Shaping a minibinder for a fungal thioesterase domain

The target is a thioesterase domain-containing protein from Pezizomycotina, a group of filamentous fungi, and the sequence used here may be just one domain of it. Its binding site spans strands, helices and loops, mixing greasy side chains with charged ones and exposed backbone.

Target sequence: MRRNSPIYEFLLSDILLVSASKGVVTARLPVKLCHLNSKGTLHGTVSACLTDWAGGLAIATHGREKTGVSTDIHTTFLSTAKEGDVLEIEGRTDKVGGTLAFTSVEIRKVGEDGASGVVAMGSHTKYVKQ

The starting design is a helical minibinder of 91 residues: SLVEKAKEYFTEERVEKMIKALNQYLIKLRKSGIHSSKLKNAIIDFIISYWAYRNALEEEGDDEKLMEKRVKQMLDALDDVFEAIEEVANQ

Folding the sequences together gives this model.
Amino acid sequence: MRRNSPIYEFLLSDILLVSASKGVVTARLPVKLCHLNSKGTLHGTVSACLTDWAGGLAIATHGREKTGVSTDIHTTFLSTAKEGDVLEIEGRTDKVGGTLAFTSVEIRKVGEDGASGVVAMGSHTKYVKQ
Amino acid sequence: SLVEKAKEYFTEERVEKMIKALNQYLIKLRKSGIHSSKLKNAIIDFIISYWAYRNALEEEGDDEKLMEKRVKQMLDALDDVFEAIEEVANQ
Repeated sequence: MRRNSPIYEFLLSDILLVSASKGVVTARLPVKLCHLNSKGTLHGTVSACLTDWAGGLAIATHGREKTGVSTDIHTTFLSTAKEGDVLEIEGRTDKVGGTLAFTSVEIRKVGEDGASGVVAMGSHTKYVKQ
Repeated sequence: SLVEKAKEYFTEERVEKMIKALNQYLIKLRKSGIHSSKLKNAIIDFIISYWAYRNALEEEGDDEKLMEKRVKQMLDALDDVFEAIEEVANQ
């Protein structure tokens, strides 16, 4: 099965899919040196990559043979994370139509509850017409 | 039938235990310096195919062709998991 994106392999090699249900996936990623910007905090491209990745997986739980192609990926950066933090990523389908699927992604630090623990939020729209 | 056998074996409780065991094995391998993207990706594919199977069973369970396809996809993903484990074990 072809899932060997070099970008996913570089950034998400330590990702673990913890659970899934219809339209919802939950994963965890430990923050390592390769995820950090020059200031030692989580690089925004990691959060964008997770928005892309988790949205696609959430769509896949609906049984589509192909997850389609992205039309829009948006990530809002809300707080930082540092080496040694564990990120929890929740991706969910908000709507799966015949042509377009809409997903939301939330990224937070494990062990920090409430709004202060939210690292990023994203949306990811895919063209899924088969 | 293949679908009836899948219903009996792939219960939610059993699959949750399988996922936990596989992820724990990945973590153990990683602590030992062994990193297998193939195994990680195969485990993800199995989890996703299981939920695709569950969703089809719930919404389109009477469609025999679809259900057989979903079961075969899930079993193929599980075979990939075993293949990746064998590759790691043969190092």

All structures and binding changes here come from computation, and none has been measured at the bench.

At the start, the binder's second helix lies against the target's strand at Leu16 and Leu17. Its third helix runs across the target's Leu17, Ala20, Leu57 and Thr61, and its fourth reaches the loop holding Gly63 and Glu65. Each step makes one or more substitutions in the binder and is compared with the template, the best design so far.

The first step, Ile44Leu, is predicted to bind more weakly. In the third helix, Ile44 rests against the target's Leu17 and Leu57. Leucine keeps both and also reaches the target's Arg2 and Trp53, so lost contact does not explain the result. Isoleucine, which branches closer to the backbone, may simply fit better. Ile44 stays.

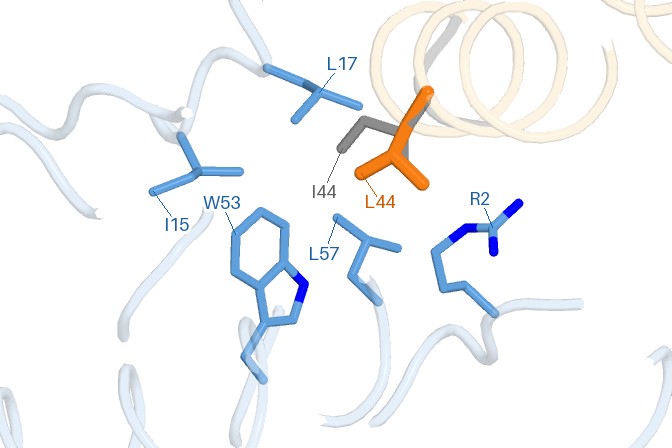
Ile44Leu near the target's Arg2, Ile15, Leu17, Trp53 and Leu57, with the old side chain gray, the new one orange and target residues blue. Here and below, any dashes link polar atoms that lie close in one sampled model; the description keeps to bonds found in a majority of the models.

Glu59Gln leaves predicted binding about the same. Glu59, farther along the third helix, forms a salt bridge with the target's Lys22, which the uncharged glutamine only grazes. The binder's Leu26 also loses touch with the target's Leu16. Neither contact seems essential, and the template is unchanged.

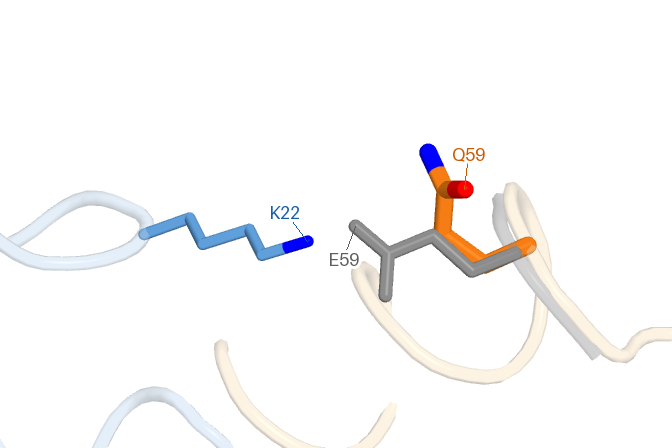
Glu59Gln beside the target's Lys22.

With Lys69Val, predicted binding again holds level. Lys69, in the fourth helix, pairs with the target's Glu65, whereas the short, greasy valine makes no lasting contact. The binder's Leu26 again leaves the target's Leu16. An exposed salt bridge competes with water, which may be why this one seems dispensable. Lysine stays.

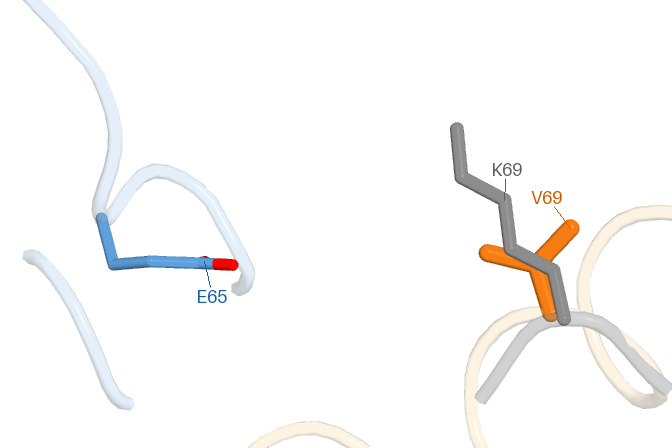
Lys69Val beside the target's Glu65.

Lys69Arg makes no real difference to the prediction either. Arginine keeps the positive charge and the bridge to the target's Glu65, while the binder's Leu26 loses the same contact as before. With no advantage to arginine, the starting design remains the template.

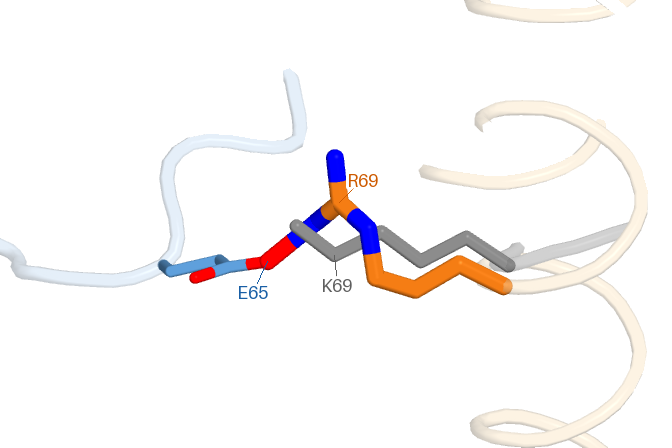
Lys69Arg beside the target's Glu65.

The next step combines Ile19Thr, Arg54Lys and Gly61Pro, and is predicted to bind more tightly. Position 19, in the second helix, only brushes the target's Leu17 and Val18 with either side chain. Position 54 in the third helix and position 61 in a loop make no lasting target contact before or after. The binder's Asn55 shifts its hydrogen bond from the backbone of the target's Thr61 to Lys22.

These contacts offer little explanation. Proline might stiffen the binder's loop, but no single substitution can be credited. All three enter the template.

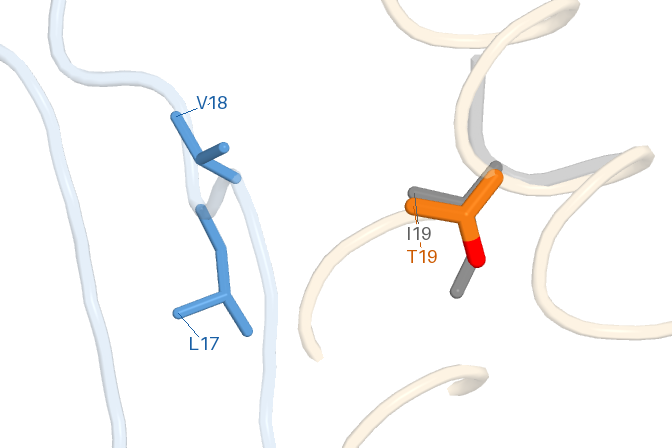
Ile19Thr beside the target's Leu17 and Val18.

Arg30Gln together with Trp51Ala also gives tighter predicted binding. In the template, Arg30 of the second helix hydrogen-bonds to the backbone of the target's Ser13 and Asp14 and forms a salt bridge with Asp14. Glutamine hardly reaches them. In the third helix, Trp51 lies against the target's Ala20, Ser21 and Thr61 and hydrogen-bonds to the Ala20 backbone. Alanine gives up that bond but touches the same residues.

Meanwhile, the binder's Ile47 gains contact with the target's Ser19 and Ala20, and hydrogen bonds from the binder's Asn41 and Asn55 to the target's Glu9 and Lys22 disappear. Removing the bulky ring may let the helix settle closer, though this step alone cannot separate the substitutions. Both are carried forward.

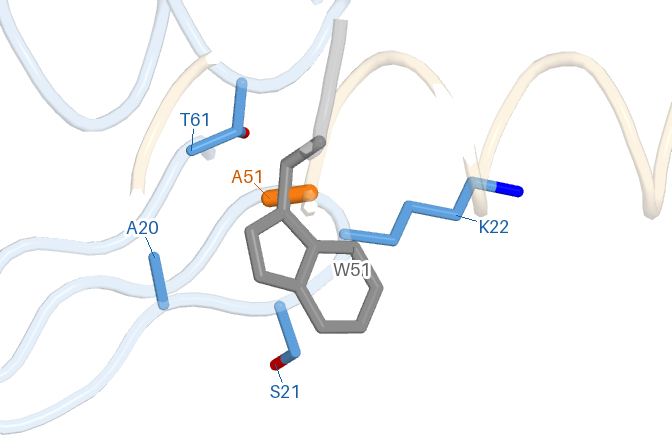
Trp51Ala among the target's Ala20, Ser21, Lys22 and Thr61.

Lys69Asn is predicted to bind about as well as this new template. Asparagine loses lysine's contact and salt bridge with the target's Glu65, and the binder's neighboring Arg70 drops its hydrogen bond to the backbone of the target's Gly63. This edge of the interface again looks forgiving, and the template stands.

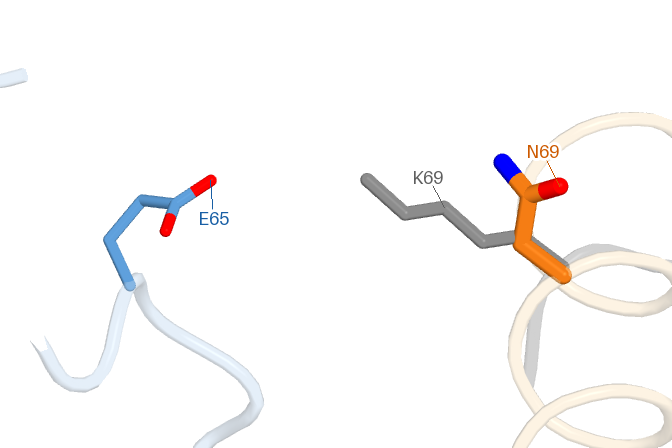
Lys69Asn beside the target's Glu65.

Making Asn23His, Ile27Ala and Gln30Asn at once weakens predicted binding. All lie in the second helix. Histidine preserves Asn23's hydrogen bond to the backbone of the target's Leu17 and adds contact with Leu16. Alanine, however, loses Ile27's hold on that leucine, and asparagine at 30 loses glutamine's faint contact with the target's Ser13 and Asp14.

The binder's Leu26 also leaves the target's Leu16, while its Glu59 gains contact with the target's Lys22. Uncovering the greasy Leu16 is a plausible cost, but the blame cannot be assigned to one change. None is kept.

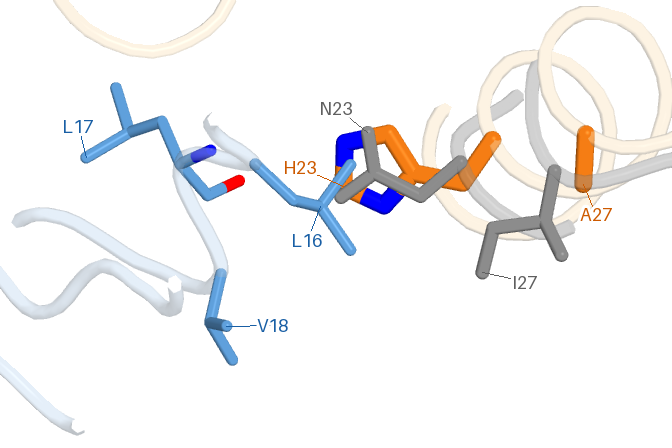
Asn23His and Ile27Ala along the target's Leu16, Leu17 and Val18.

The pair Asn23Val and Lys69His is likewise predicted to bind more weakly. Valine's side chain cannot hydrogen-bond, so Asn23's link to the backbone of the target's Leu17 is lost. Histidine at 69 only skims the target's Glu65, and the binder's Arg70 loses its bond to the target's Gly63. Since position 69 has tolerated other changes, Asn23Val is the likelier cause. The template keeps both original residues.

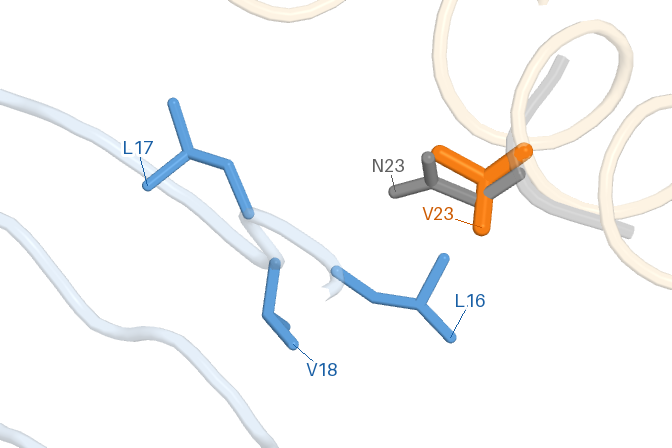
Asn23Val along the target's Leu16, Leu17 and Val18.

Ile27Leu with Arg70Leu has little effect on predicted binding. Leucine at 27 meets the target's Leu16 more lightly than isoleucine does, and leucine at 70 gives up the backbone hydrogen bond and most of the contact with the target's Gly63. Elsewhere, the binder's Gln30 and His35 engage the target's Asp14, and its Ala52 meets the target's Thr61. These gains may offset the losses, or the losses may matter little. Neither substitution is adopted.

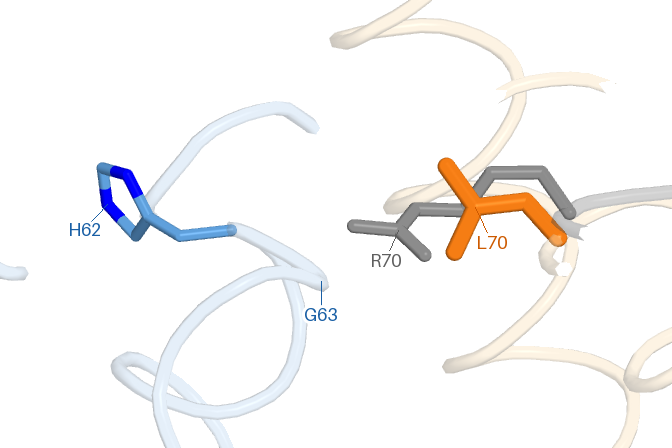
Arg70Leu beside the target's His62 and Gly63.

For Asp45Tyr plus Ile48Leu, the prediction is weaker binding. Asp45, in the third helix, has no lasting contact in this template, and tyrosine reaches the target's Arg2. Ile48 nestles among the target's Leu17, Leu57, Ala60 and Thr61, but leucine keeps only the leucines. The binder's Glu59 and Asp80 gain contacts with the target's Lys22 and Arg2, respectively, while its Arg70 loses the bond to the target's Gly63.

As at position 44, leucine may be the wrong shape, although the tyrosine could also be responsible. Both are discarded.

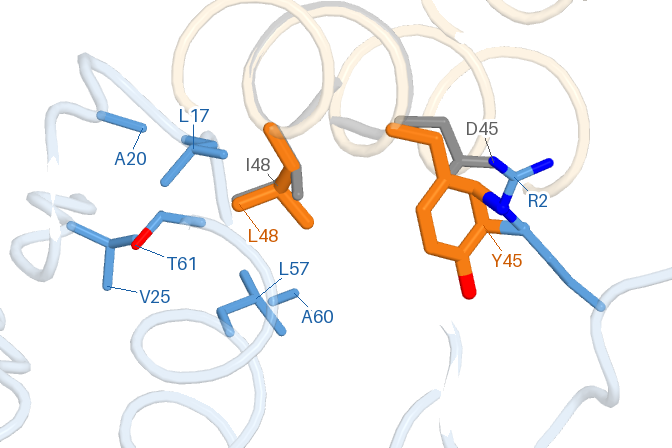
Ile48Leu and Asp45Tyr with the target's Arg2, Leu17, Ala20, Val25, Leu57, Ala60 and Thr61.

Gln30Arg, which restores the starting residue, is predicted to bind more tightly. Where glutamine hardly reaches the target's loop, arginine hydrogen-bonds to the backbone of Ser13, Asp14 and Ile15, lies against Asp14 and forms a salt bridge with it. A long, positive side chain rich in hydrogen-bond donors suits an acidic loop with exposed carbonyls.

Arg30 joins the template. This also clarifies the earlier pairing: Trp51Ala is now the only change left from that step, so the predicted gain there belongs to the alanine.

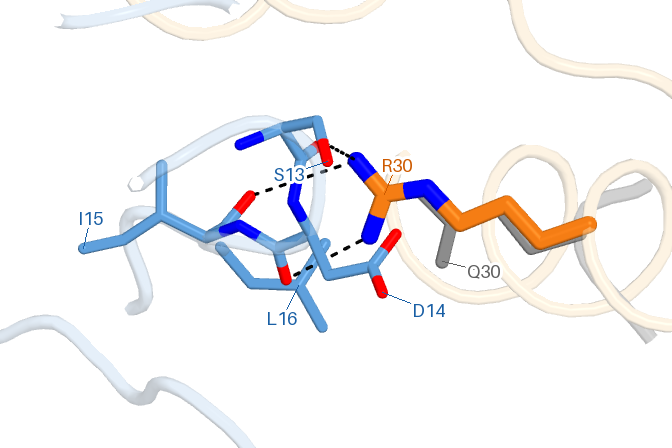
Gln30Arg beside the target's Ser13, Asp14, Ile15 and Leu16.

Ile47Thr combined with Glu59Tyr lowers predicted affinity. Ile47 spans the target's Leu17, Ser19 and Ala20, while the smaller, more polar threonine touches only Leu17. Tyrosine at 59 replaces the salt bridge to the target's Lys22 with a hydrogen bond and close contact. Because that bridge was dispensable with glutamine, thinner packing at 47 is the more likely cause, though it is not tested alone. Neither is retained.

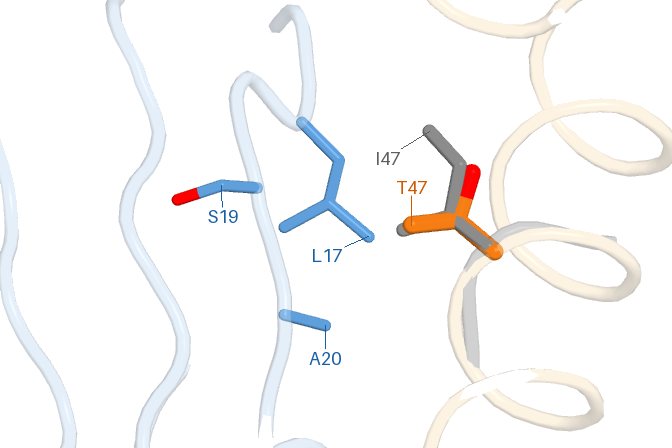
Ile47Thr beside the target's Leu17, Ser19 and Ala20.

Thr19Met and Arg70Glu together leave the prediction roughly where it is. Methionine loses threonine's faint contact with the target's Leu17 and Val18, and glutamate loses arginine's hydrogen bond to the backbone of the target's Gly63. The binder's Asp45 also loses a salt bridge with the target's Arg3, and its Ile48 loses contact with the target's Thr61. Even reversing the charge at 70 appears tolerable, but the template stays as it is.

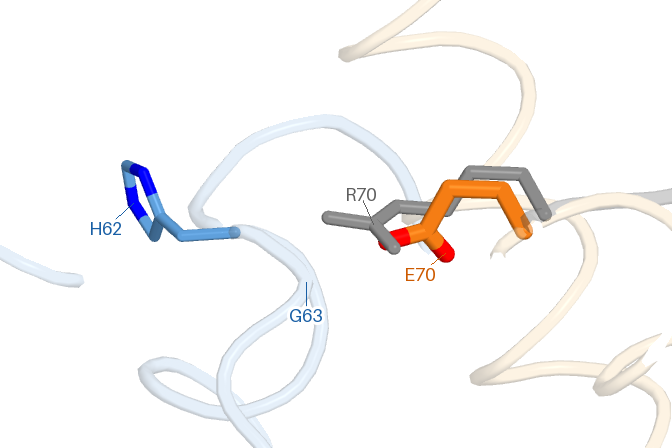
Arg70Glu beside the target's His62 and Gly63.

Lys40Val is predicted to bind much as the template does. Lys40, in the third helix, hydrogen-bonds to the backbone of the target's Leu12, whereas valine merely brushes the target's Ile15. That bond seems to contribute little, and lysine remains.

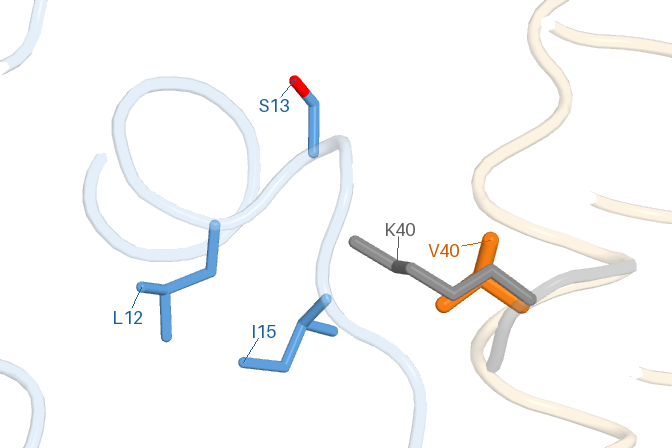
Lys40Val near the target's Leu12, Ser13 and Ile15.

Asp45Glu, Ile48Val and Lys69His produce no clear change in predicted binding. Glutamate loses Asp45's salt bridge with the target's Arg3 and only grazes Arg2. Histidine trades Lys69's salt bridge with the target's Glu65 for a hydrogen bond. Valine at 48 lets go of the target's Leu17 but keeps Leu57, Ala60 and Thr61. Leucine had lost Ala60 and Thr61, which hints that branching near the backbone matters here, though both variants come with other changes. The template is kept.

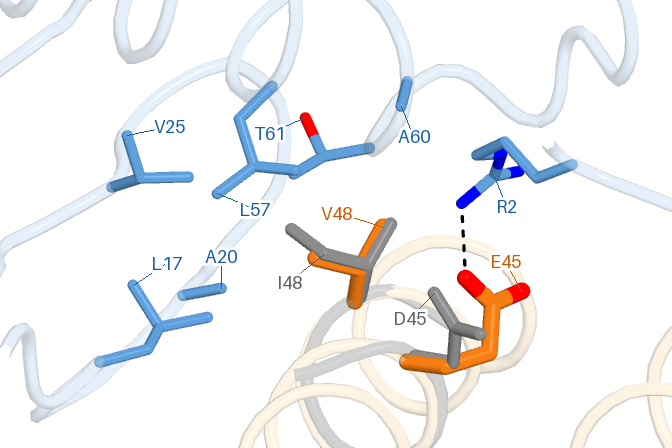
Ile48Val and Asp45Glu with the target's Arg2, Leu17, Ala20, Val25, Leu57, Ala60 and Thr61.

The best design overall is the template formed by restoring Arg30. It differs from the start by Ile19Thr, Trp51Ala, Arg54Lys and Gly61Pro, and is predicted to bind far more tightly, with a confidently modelled interface.

Final sequence: SLVEKAKEYFTEERVEKMTKALNQYLIKLRKSGIHSSKLKNAIIDFIISYAAYKNALEEEPDDEKLMEKRVKQMLDALDDVFEAIEEVANQ

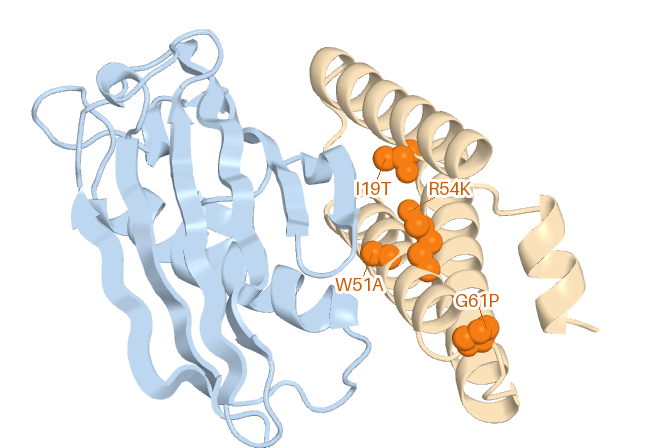
The final complex, with the target pale blue, the binder pale orange and the side chains that differ from the start as orange spheres.

The predictions favor a greasy third helix fitted closely against the target's Leu17, Ala20, Leu57 and Thr61. That means isoleucine at binder positions 44 and 47, isoleucine or perhaps valine at 48, and a small alanine in place of tryptophan at 51. On the second helix, they favor arginine at 30 for the target's Asp14 loop and, less certainly, a side chain at 23 that can hydrogen-bond to the target's Leu17 backbone and a sizeable hydrophobic one at 27 to cover its Leu16.

Leucine at binder position 44 is best avoided. So, on the evidence of combined substitutions, are leucine at 48, threonine at 47, valine at 23 and alanine at 27. The polar contacts from binder positions 40, 59, 69 and 70 look optional: what this target appears to want most is a snug hydrophobic fit and a well-placed arginine.